# Minibinder design review: a Hymenobacter putative restriction endonuclease domain-containing protein

The target is a putative restriction endonuclease domain-containing protein from Hymenobacter.

Target sequence: MAHPQSPMRRYTLEEYQALEEVSEQRHEFFEGEVYGMSGATPRHNLIAQNCAFALRQAVRGKGCRVFLEGVQLAVQAGHYHTYPDVMVTCDADDLAAERTMHHPVLIIEILSPSTADHDRSWKFNQYKQLSSLQHYLLVSQHTCLVEWFRREESGVWSFTPLGELTDTLKIPELDAMLRVQDIYDEIDITPMRAQPPAEL

Starting binder sequence: MIIQVGKTIIDRATATMEKDGKEQKINVLVIIQFDDDSDEAEVIVVIIPDTDNEDEIDPEDIKPIRFKVPKKNADAEKIRKKYIKKYQ

Structure prediction before any mutation:
């Protein structure tokens, strides 16, 4: 699938939004450049579904909303626009918005081989600019591994790798707890080994 | 690519692994967690095939491991190279 070439001219935000309204393919927007997004595999979709379902149950009645794929996020409006796999917002302006979210508290990305470094580095650095964001999860598809980035009260980020199905993570901002086993519910997943093979 | 978040180093690199005479492009993720109260660092190594095609993924090739190393040996590149060499 061809992407628009950037040398011709930059898109305005209005032109990008008009494209998104008529296109069958979603696009990311970064500083005037428009990039096509690939569709998800069934495995990717099922894991995202599990995440959204667990979060929906956890935030029920708490004034928050969970969005599963297809809802636009603006990171610094007019500069970076994207579609996270799962996001949660409790912000009143977001809850009233028709199209674009600005203040998620939690973002989840389901990793693929081609995007994993981008999600861990560049995209995370963009998401850090969201003052609302407290939790960023990267979920592996073929091994039991959830990479949990959390904003501490100091504003510094911390990292916790969760590699056991019995692991949990607390999300105090949602008064919720997410279980790794729910993320991988009905997914054939490779368990973490407790120690290296003897020959290491 | 190496990033650091607090007391954790996260390193992902691409590499080539040979299996059954066939070359396979892989991503190796090394996570090293340091703890000020310990002389050891906890290490997680994950091999991720560079494909979304499940038929090309051997579960034995992607089994993650978790182990500890002395802090002086907590070098992501050396750990990655040792692990790949051992599992080819």
């Amino acid at each position: 699938m061809a992407h628009p070439q950037s040398p011709m001219r930059r898109y305005t935000l209005e032109e990008y939004q008009a494209l998104e309204e008529v296109s069958e393919q979603r696009h990311e927007f970064f500083e005037g450049e428009v990039y096509g997004m690939s569709g998800a595999t069934p495995r990717h979709n099922l894991i995202a579904q599990n995440c959204a379902f667990a979060l929906r149950q956890a935030v029920r009645g708490k004034g928050c909303r969970v969005f599963l794929e297809g809802v636009q996020l603006a990171v610094q409006a007019g500069h970076y626009h994207t579609y996270p796999d799962v996001m949660v917002t409790c912000d009143a302006d977001d809850l009233a918005a028709e199209r674009t979210m600005h203040h998620p508290v939690l973002i989840i990305e389901i990793l693929s081989p081609s995007t994993a470094d981008h999600d861990r580095s560049w995209k995370f650095n963009q998401y850090k600019q969201l003052s609302s964001l407290q939790h960023y999860l990267l979920v592996s598809q073929h091994t039991c591994l959830v990479e949990w980035f959390r904003r501490e009260e100091s504003g510094v980020w911390s990292f916790t790798p969760l590699g056991e199905l019995t692991d949990t993570l607390k999300i105090p901002e949602l008064d919720a707890m997410l279980r790794v086993q729910d993320i991988y519910d009905e997914i054939d997943i490779t368990p973490m080994r407790a120690q290296p093979p003897a020959e290491l | 690519m190496i990033i650091q978040v607090g007391k954790t180093i996260i390193d992902r690199a691409t590499a080539t692994m040979e299996k059954d005479g066939k070359e396979q492009k892989i991503n190796v993720l090394v996570i090293i967690q340091f703890d000020d109260d310990s002389d050891e660092a906890e290490v997680i190594v994950v091999i991720i095939p560079d494909t979304d095609n499940e038929d090309e993924i051997d579960p034995e090739d992607i089994k993650p491991i978790r182990f500890k190393v002395p802090k002086k040996n907590a070098d992501a590149e050396k750990i990655r190279k040792k692990y790949i060499k051992k599992y080819q």

Nothing here is measured experimentally; all structures and binding effects are computed predictions.

## Step 1: I3E and D52Y

With I3E and D52Y, predicted affinity decreases sharply. In the starting binder, Ile3 on the first strand rests against target Arg120, while loop residue Asp52 grazes target Thr41, Ser112 and Pro113. The variant cannot be placed reliably, so its contacts are unknown and neither swap can be singled out.

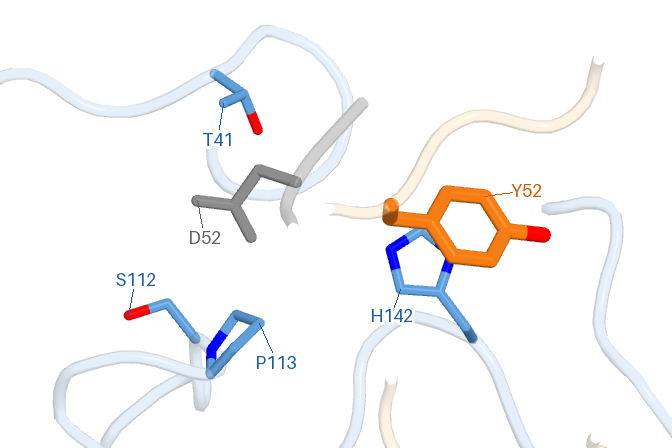
D52Y overlaid on the earlier pose, with the old side chain gray, the new one orange, and target Thr41, Ser112, Pro113 and His142 blue. Dashes in these pictures mark polar contacts in a single prediction; a bond that most other predictions lack is treated as absent in the text.

## Step 2: L29I and F67Q

L29I with F67Q comes out far behind in the prediction. Binder Leu29 lies against target Arg120, whereas isoleucine only brushes target Glu147. At binder position 67, glutamine keeps target Leu200 and trades Pro196 for Pro197. Binder Pro64 also loses its backbone hydrogen bond to target Arg193, suggesting a disturbed fifth strand, for which new contacts near the target's end do not compensate.

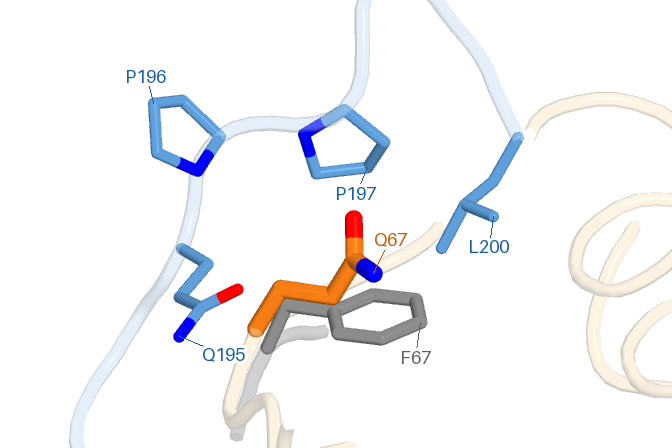
F67Q beside target Gln195, Pro196, Pro197 and Leu200.

## Step 3: V5N

V5N alone makes the design far less likely to bind, by the model. Binder Val5 nestles against Phe149, Trp157, Ser158 and Phe159 on the target's strands. The variant has no dependable pose, plausibly because this largely aromatic patch offers a polar amide little in exchange for shedding water.

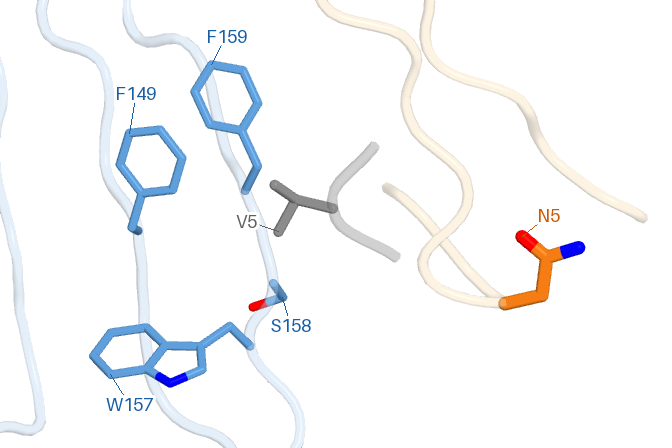
V5N overlaid on the earlier pose, with target Phe149, Trp157, Ser158 and Phe159.

## Step 4: R66F

Predicted affinity decreases with R66F. Arg66, on the binder's fifth strand, forms a backbone hydrogen bond with target Arg193; phenylalanine loses it and merely skims target Pro196. Binder Ile65 and Tyr87 lose packing too, so the ring may shift how the target's tail lies along the binder.

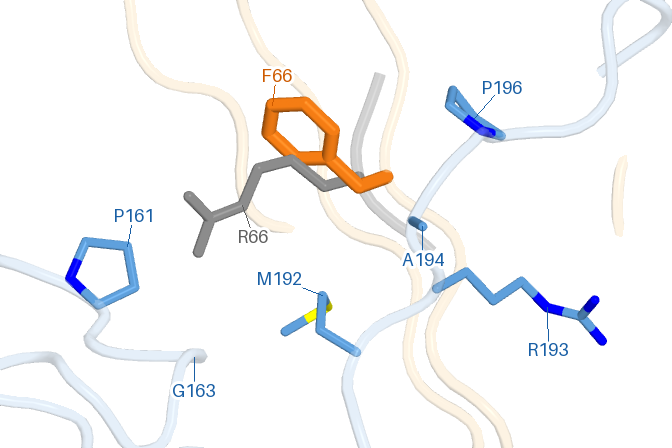
R66F with target Pro161, Met192, Arg193 and Pro196.

## Step 5: I10Y and Y87A

Together, I10Y and Y87A fall far behind in the prediction. On the binder's second strand, Ile10 touches target Phe149 and Phe159; tyrosine instead meets target Arg120 and hydrogen-bonds to Glu147. In the binder's helix, Ala87 gives up the tyrosine's contact with target Pro197. Either loss of nonpolar packing could outweigh the new bond.

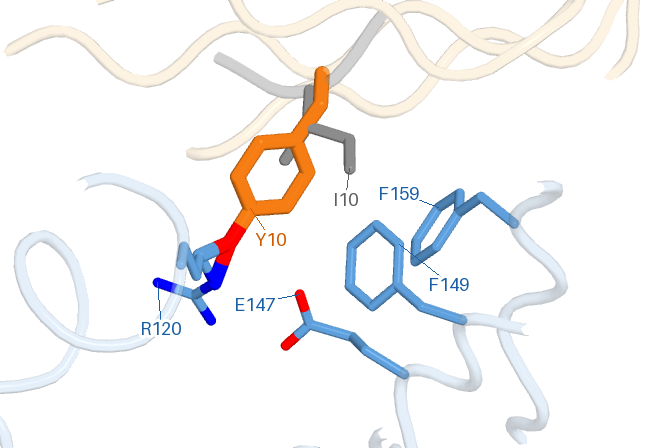
I10Y among target Arg120, Glu147, Phe149 and Phe159.

## Step 6: N27V and I62R

N27V and I62R bring a large decrease in predicted affinity. Beforehand, binder Asn27 just reaches target Pro113, and the binder's loop residue Ile62 leans on target His142. A long, charged arginine may fit that spot poorly, but the variant's placement is too uncertain to explain the result.

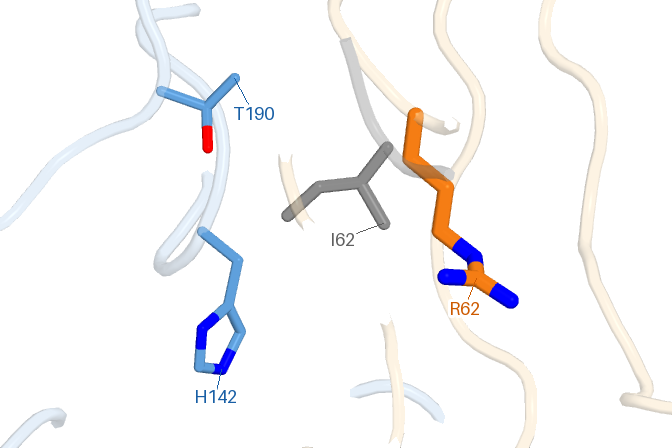
I62R near target His142 and Thr190.

## Step 7: I10K and K82E

Carrying I10K and K82E, the design is much less likely to bind, by the model. No trustworthy pose emerges. Binder Lys82 has only a glancing contact with target Leu200 to lose, so the likelier problem is a charge where binder Ile10 meets the target's phenylalanines, although the swaps are not separated.

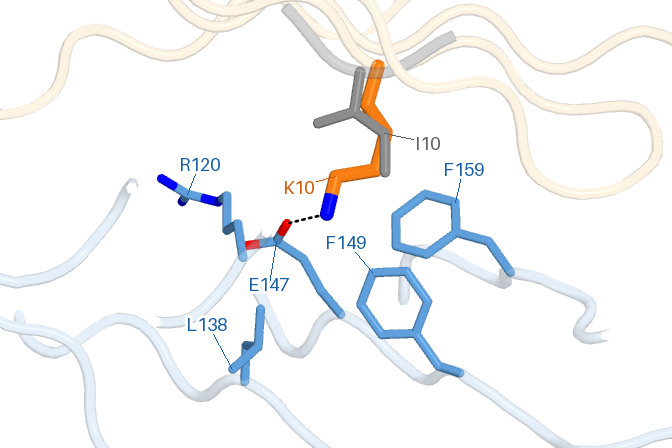
I10K with target Arg120, Leu138, Glu147, Phe149 and Phe159.

## Step 8: N27Y and I65L

With N27Y and I65L, predicted affinity increases greatly, and both swaps enter the running best. On the binder's third strand, Tyr27 turns a faint contact with target Pro113 into real packing, and also touches and hydrogen-bonds to target Arg120. Binder Leu65 only skims the target's tail, where isoleucine lay against Arg193, Pro196 and Pro197. Aromatic rings pair well with proline, making tyrosine the more plausible contributor, but no variant isolates it.

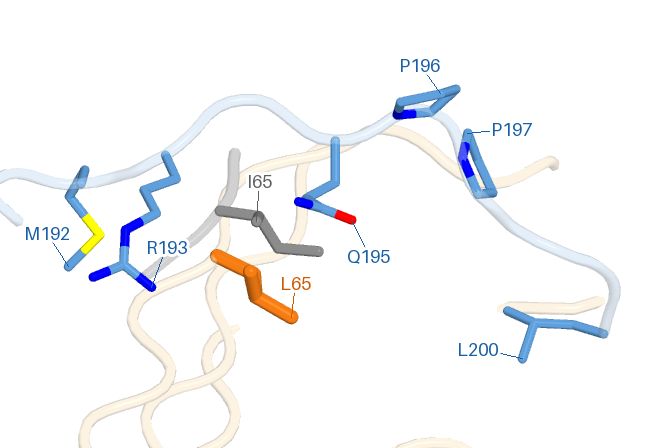
I65L along target Met192, Arg193, Gln195, Pro196 and Pro197.

## Step 9: I57T and F67N

I57T plus F67N comes out behind the new running best in the prediction. The smaller, more polar threonine loses the contact that binder Ile57 makes with target His142. Binder position 67 just exchanges a light touch on target Gln195 for one on Pro196, so the loop swap may matter more.

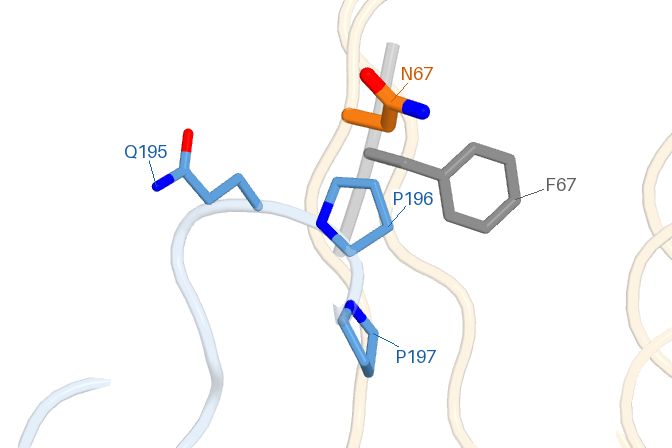
F67N beside target Gln195, Pro196 and Pro197.

## Step 10: R66A and Y87F

R66A and Y87F leave predicted affinity about the same, and neither is kept. Binder Ala66 loses the arginine's salt bridge to target Glu164 but retains backbone hydrogen bonds to target Arg193 and Gln195. Binder position 87 loses only a marginal contact. The backbone at position 66 appears to matter more than the charge.

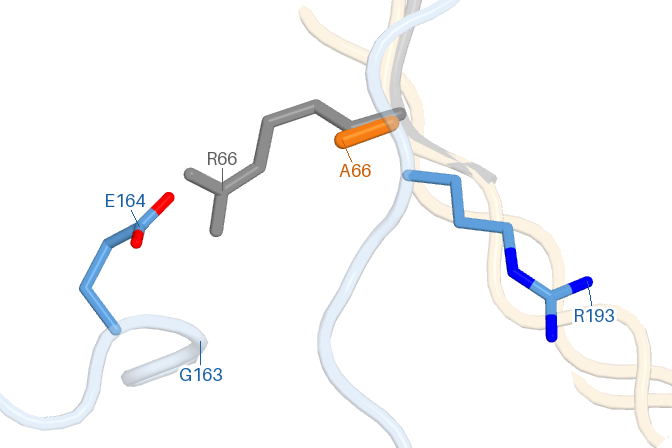
R66A with target Gly163, Glu164 and Arg193.

## Step 11: N53D

After N53D, the design is about as likely to bind, by the model, and the running best stands. Neither side chain at this binder loop position steadily touches the target, which probably explains why the added charge matters little.

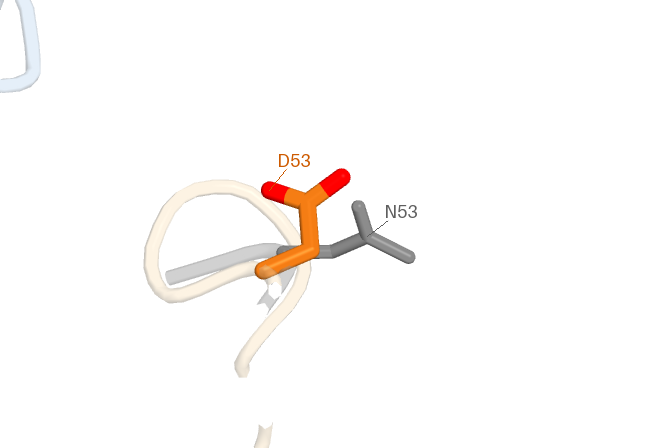
N53D, with no target residue close enough to draw.

## Step 12: I48R and K82E

Predicted affinity decreases steeply with I48R and K82E. Ile48, on the binder's fourth strand, sits against target Pro113 and His142, which arginine hardly reaches. Binder position 82 lets go of target Leu200, and binder Tyr27 comes off target Pro113. Packing thus suffers in separate areas, and either swap could be responsible.

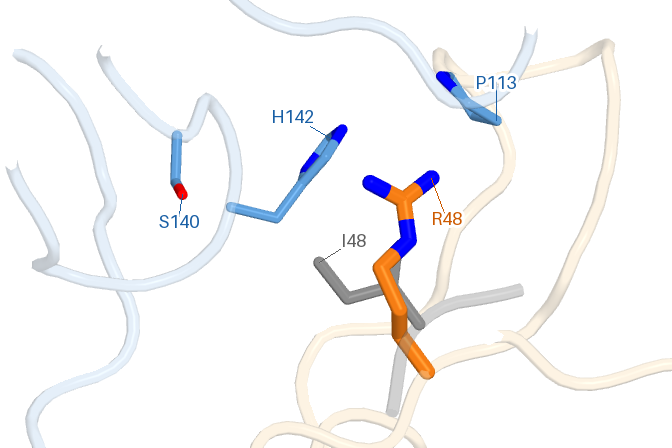
I48R near target Pro113, Ser140 and His142.

## Step 13: R66K and P70K

R66K and P70K make the design less likely to bind, by the model. Binder Lys66 touches target Met192 but loses the salt bridge to Glu164 and the backbone bond to Gln195. Binder position 70 has no steady contact either way. Since alanine at 66 is tolerated without the salt bridge, better suspects are the lost backbone bond and binder Tyr27 again leaving target Pro113.

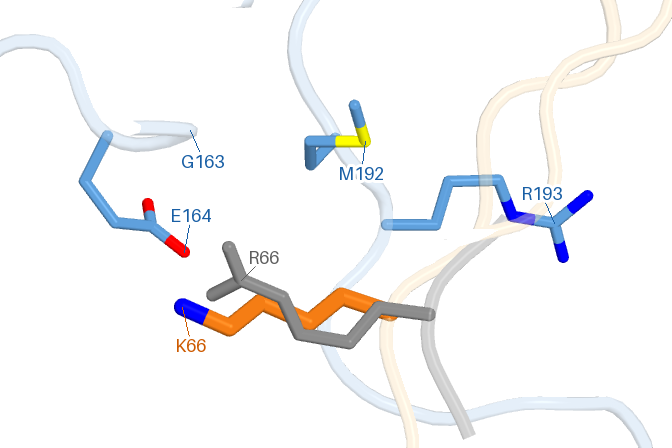
R66K with target Gly163, Glu164, Met192 and Arg193.

## Step 14: A15D and I57V

The A15D and I57V pair comes out behind in the prediction. Binder position 15 stays clear of the target, and binder Val57 keeps the isoleucine's contact with target His142. Binder Arg12 loses its packing against target Arg120, but the contacts give no clear explanation.

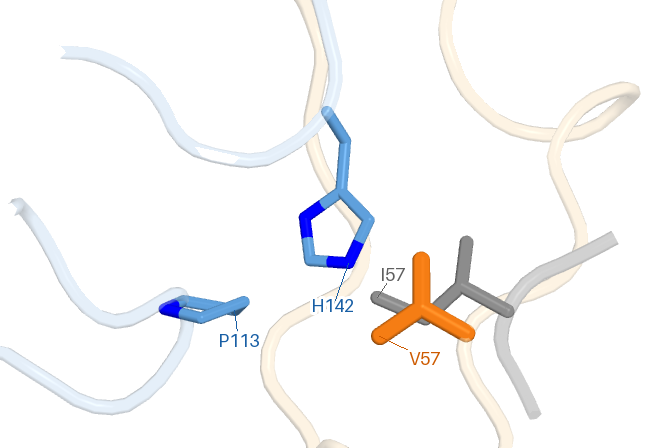
I57V beside target Pro113 and His142.

## Step 15: R12I and I62Y

R12I with I62Y lands far behind in the prediction. Binder Ile12 still touches target Asp117 and Arg120 but cannot replace the arginine's salt bridge to target Glu147. Binder Tyr62 stays on target His142, while its backbone bond to target Arg193 disappears. These polar losses may outweigh any relief from removing a positive charge beside target Arg120.

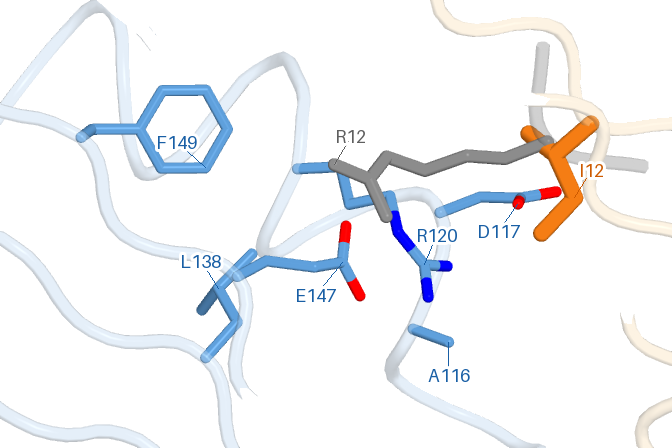
R12I among target Ala116, Asp117, Arg120 and Glu147.

## Step 16: P64A

P64A increases predicted affinity and joins the running best. Like proline, binder Ala64 contacts target Thr143 and Met192 and pairs its backbone with target Arg193, though it no longer reaches Thr190. Binder Arg66 now rests on target Met192, and binder Glu54 hydrogen-bonds to target Ser112. Removing proline's ring may let the fifth strand settle more comfortably along the target's tail.

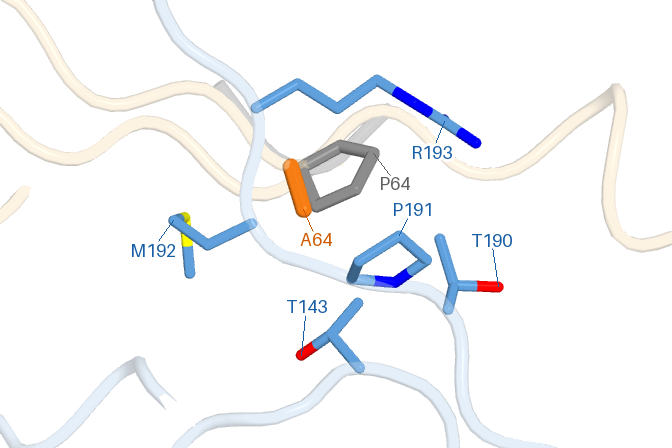
P64A with target Thr143, Thr190, Met192 and Arg193.

## Step 17: I48E and F67G

I48E and F67G come out ahead in the prediction, and both are carried forward. Binder Glu48 replaces packing against target Pro113, His142 and Thr143 with a hydrogen bond to Thr143. Binder Gly67 gives up the ring's contact with target Gln195 and only grazes Leu200. Elsewhere, binder Met1 and Ile3 gain contact with target Arg120. A carboxylate may suit the target's polar loop, but the gain belongs to the pair.

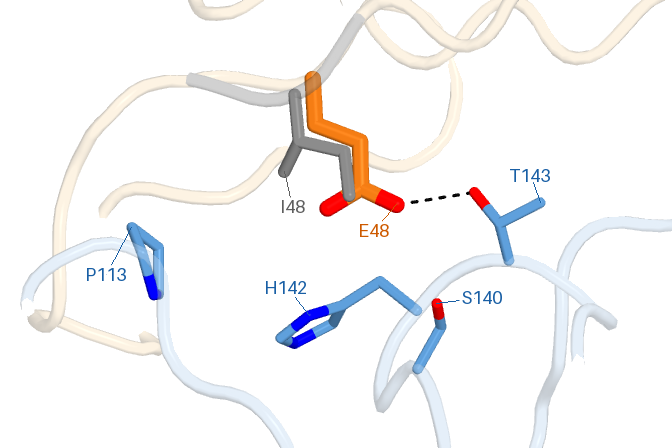
I48E near target Pro113, Ser140, His142 and Thr143.

## Step 18: I44F

I44F finishes roughly level in the prediction and is not kept. On the binder's fourth strand, both side chains lie against target Pro161 and Met192, suggesting room for a larger nonpolar group but no reward for it.

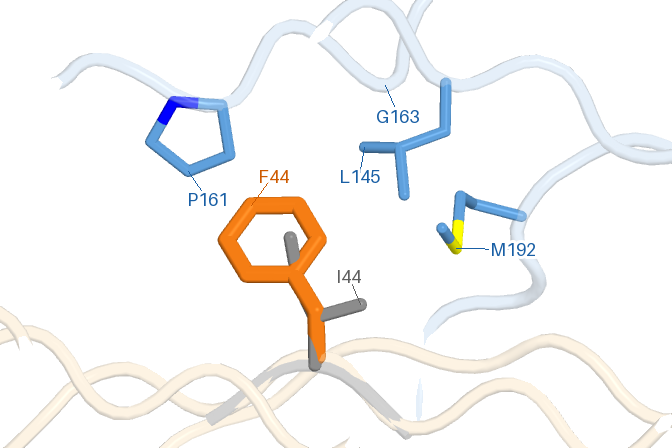
I44F with target Leu145, Pro161, Gly163 and Met192.

## The resulting design

The overall best carries N27Y, I48E, P64A, I65L and F67G. It comes out far ahead of the start in the prediction, with a confidently modelled interface.

Final binder sequence: MIIQVGKTIIDRATATMEKDGKEQKIYVLVIIQFDDDSDEAEVIVVIEPDTDNEDEIDPEDIKALRGKVPKKNADAEKIRKKYIKKYQ

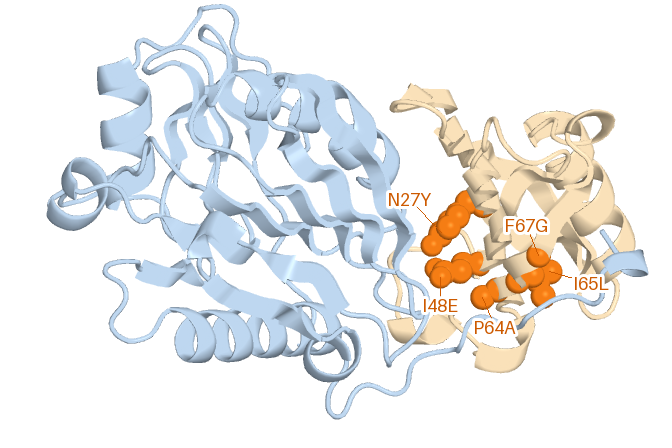
The final complex, with the target pale blue, the binder pale orange, and side chains that differ from the start as orange spheres.

## What this target wants from a binder

The predictions favor nonpolar side chains against the target's patch around Phe149, Trp157, Phe159 and Pro161, supplied by binder Val5, Ile10, Ile31 and Ile44. The evidence is cleanest at position 5, where asparagine alone is very costly. Tyrosine and lysine at 10 fare badly in paired swaps.

Along the target's tail, they favor backbone pairing of binder positions 64 and 66 with target Arg193, and of 66 with Gln195. Alanine outperforms proline at 64. Position 66 accepts arginine or alanine, while variants with phenylalanine or lysine lose backbone bonds and fall behind. Position 67 needs no ring, at least alongside I48E.

Around the target's loops, the favored binder sets Tyr27 against target Pro113, Ile57 and Ile62 against target His142, and Glu48 within hydrogen-bonding reach of target Thr143. It also keeps Arg12, which ends up in a salt bridge with target Asp117. The predictions argue against replacing that arginine, placing arginine at binder positions 48 or 62, or placing glutamate at 82, though each of these cautions rests on paired swaps.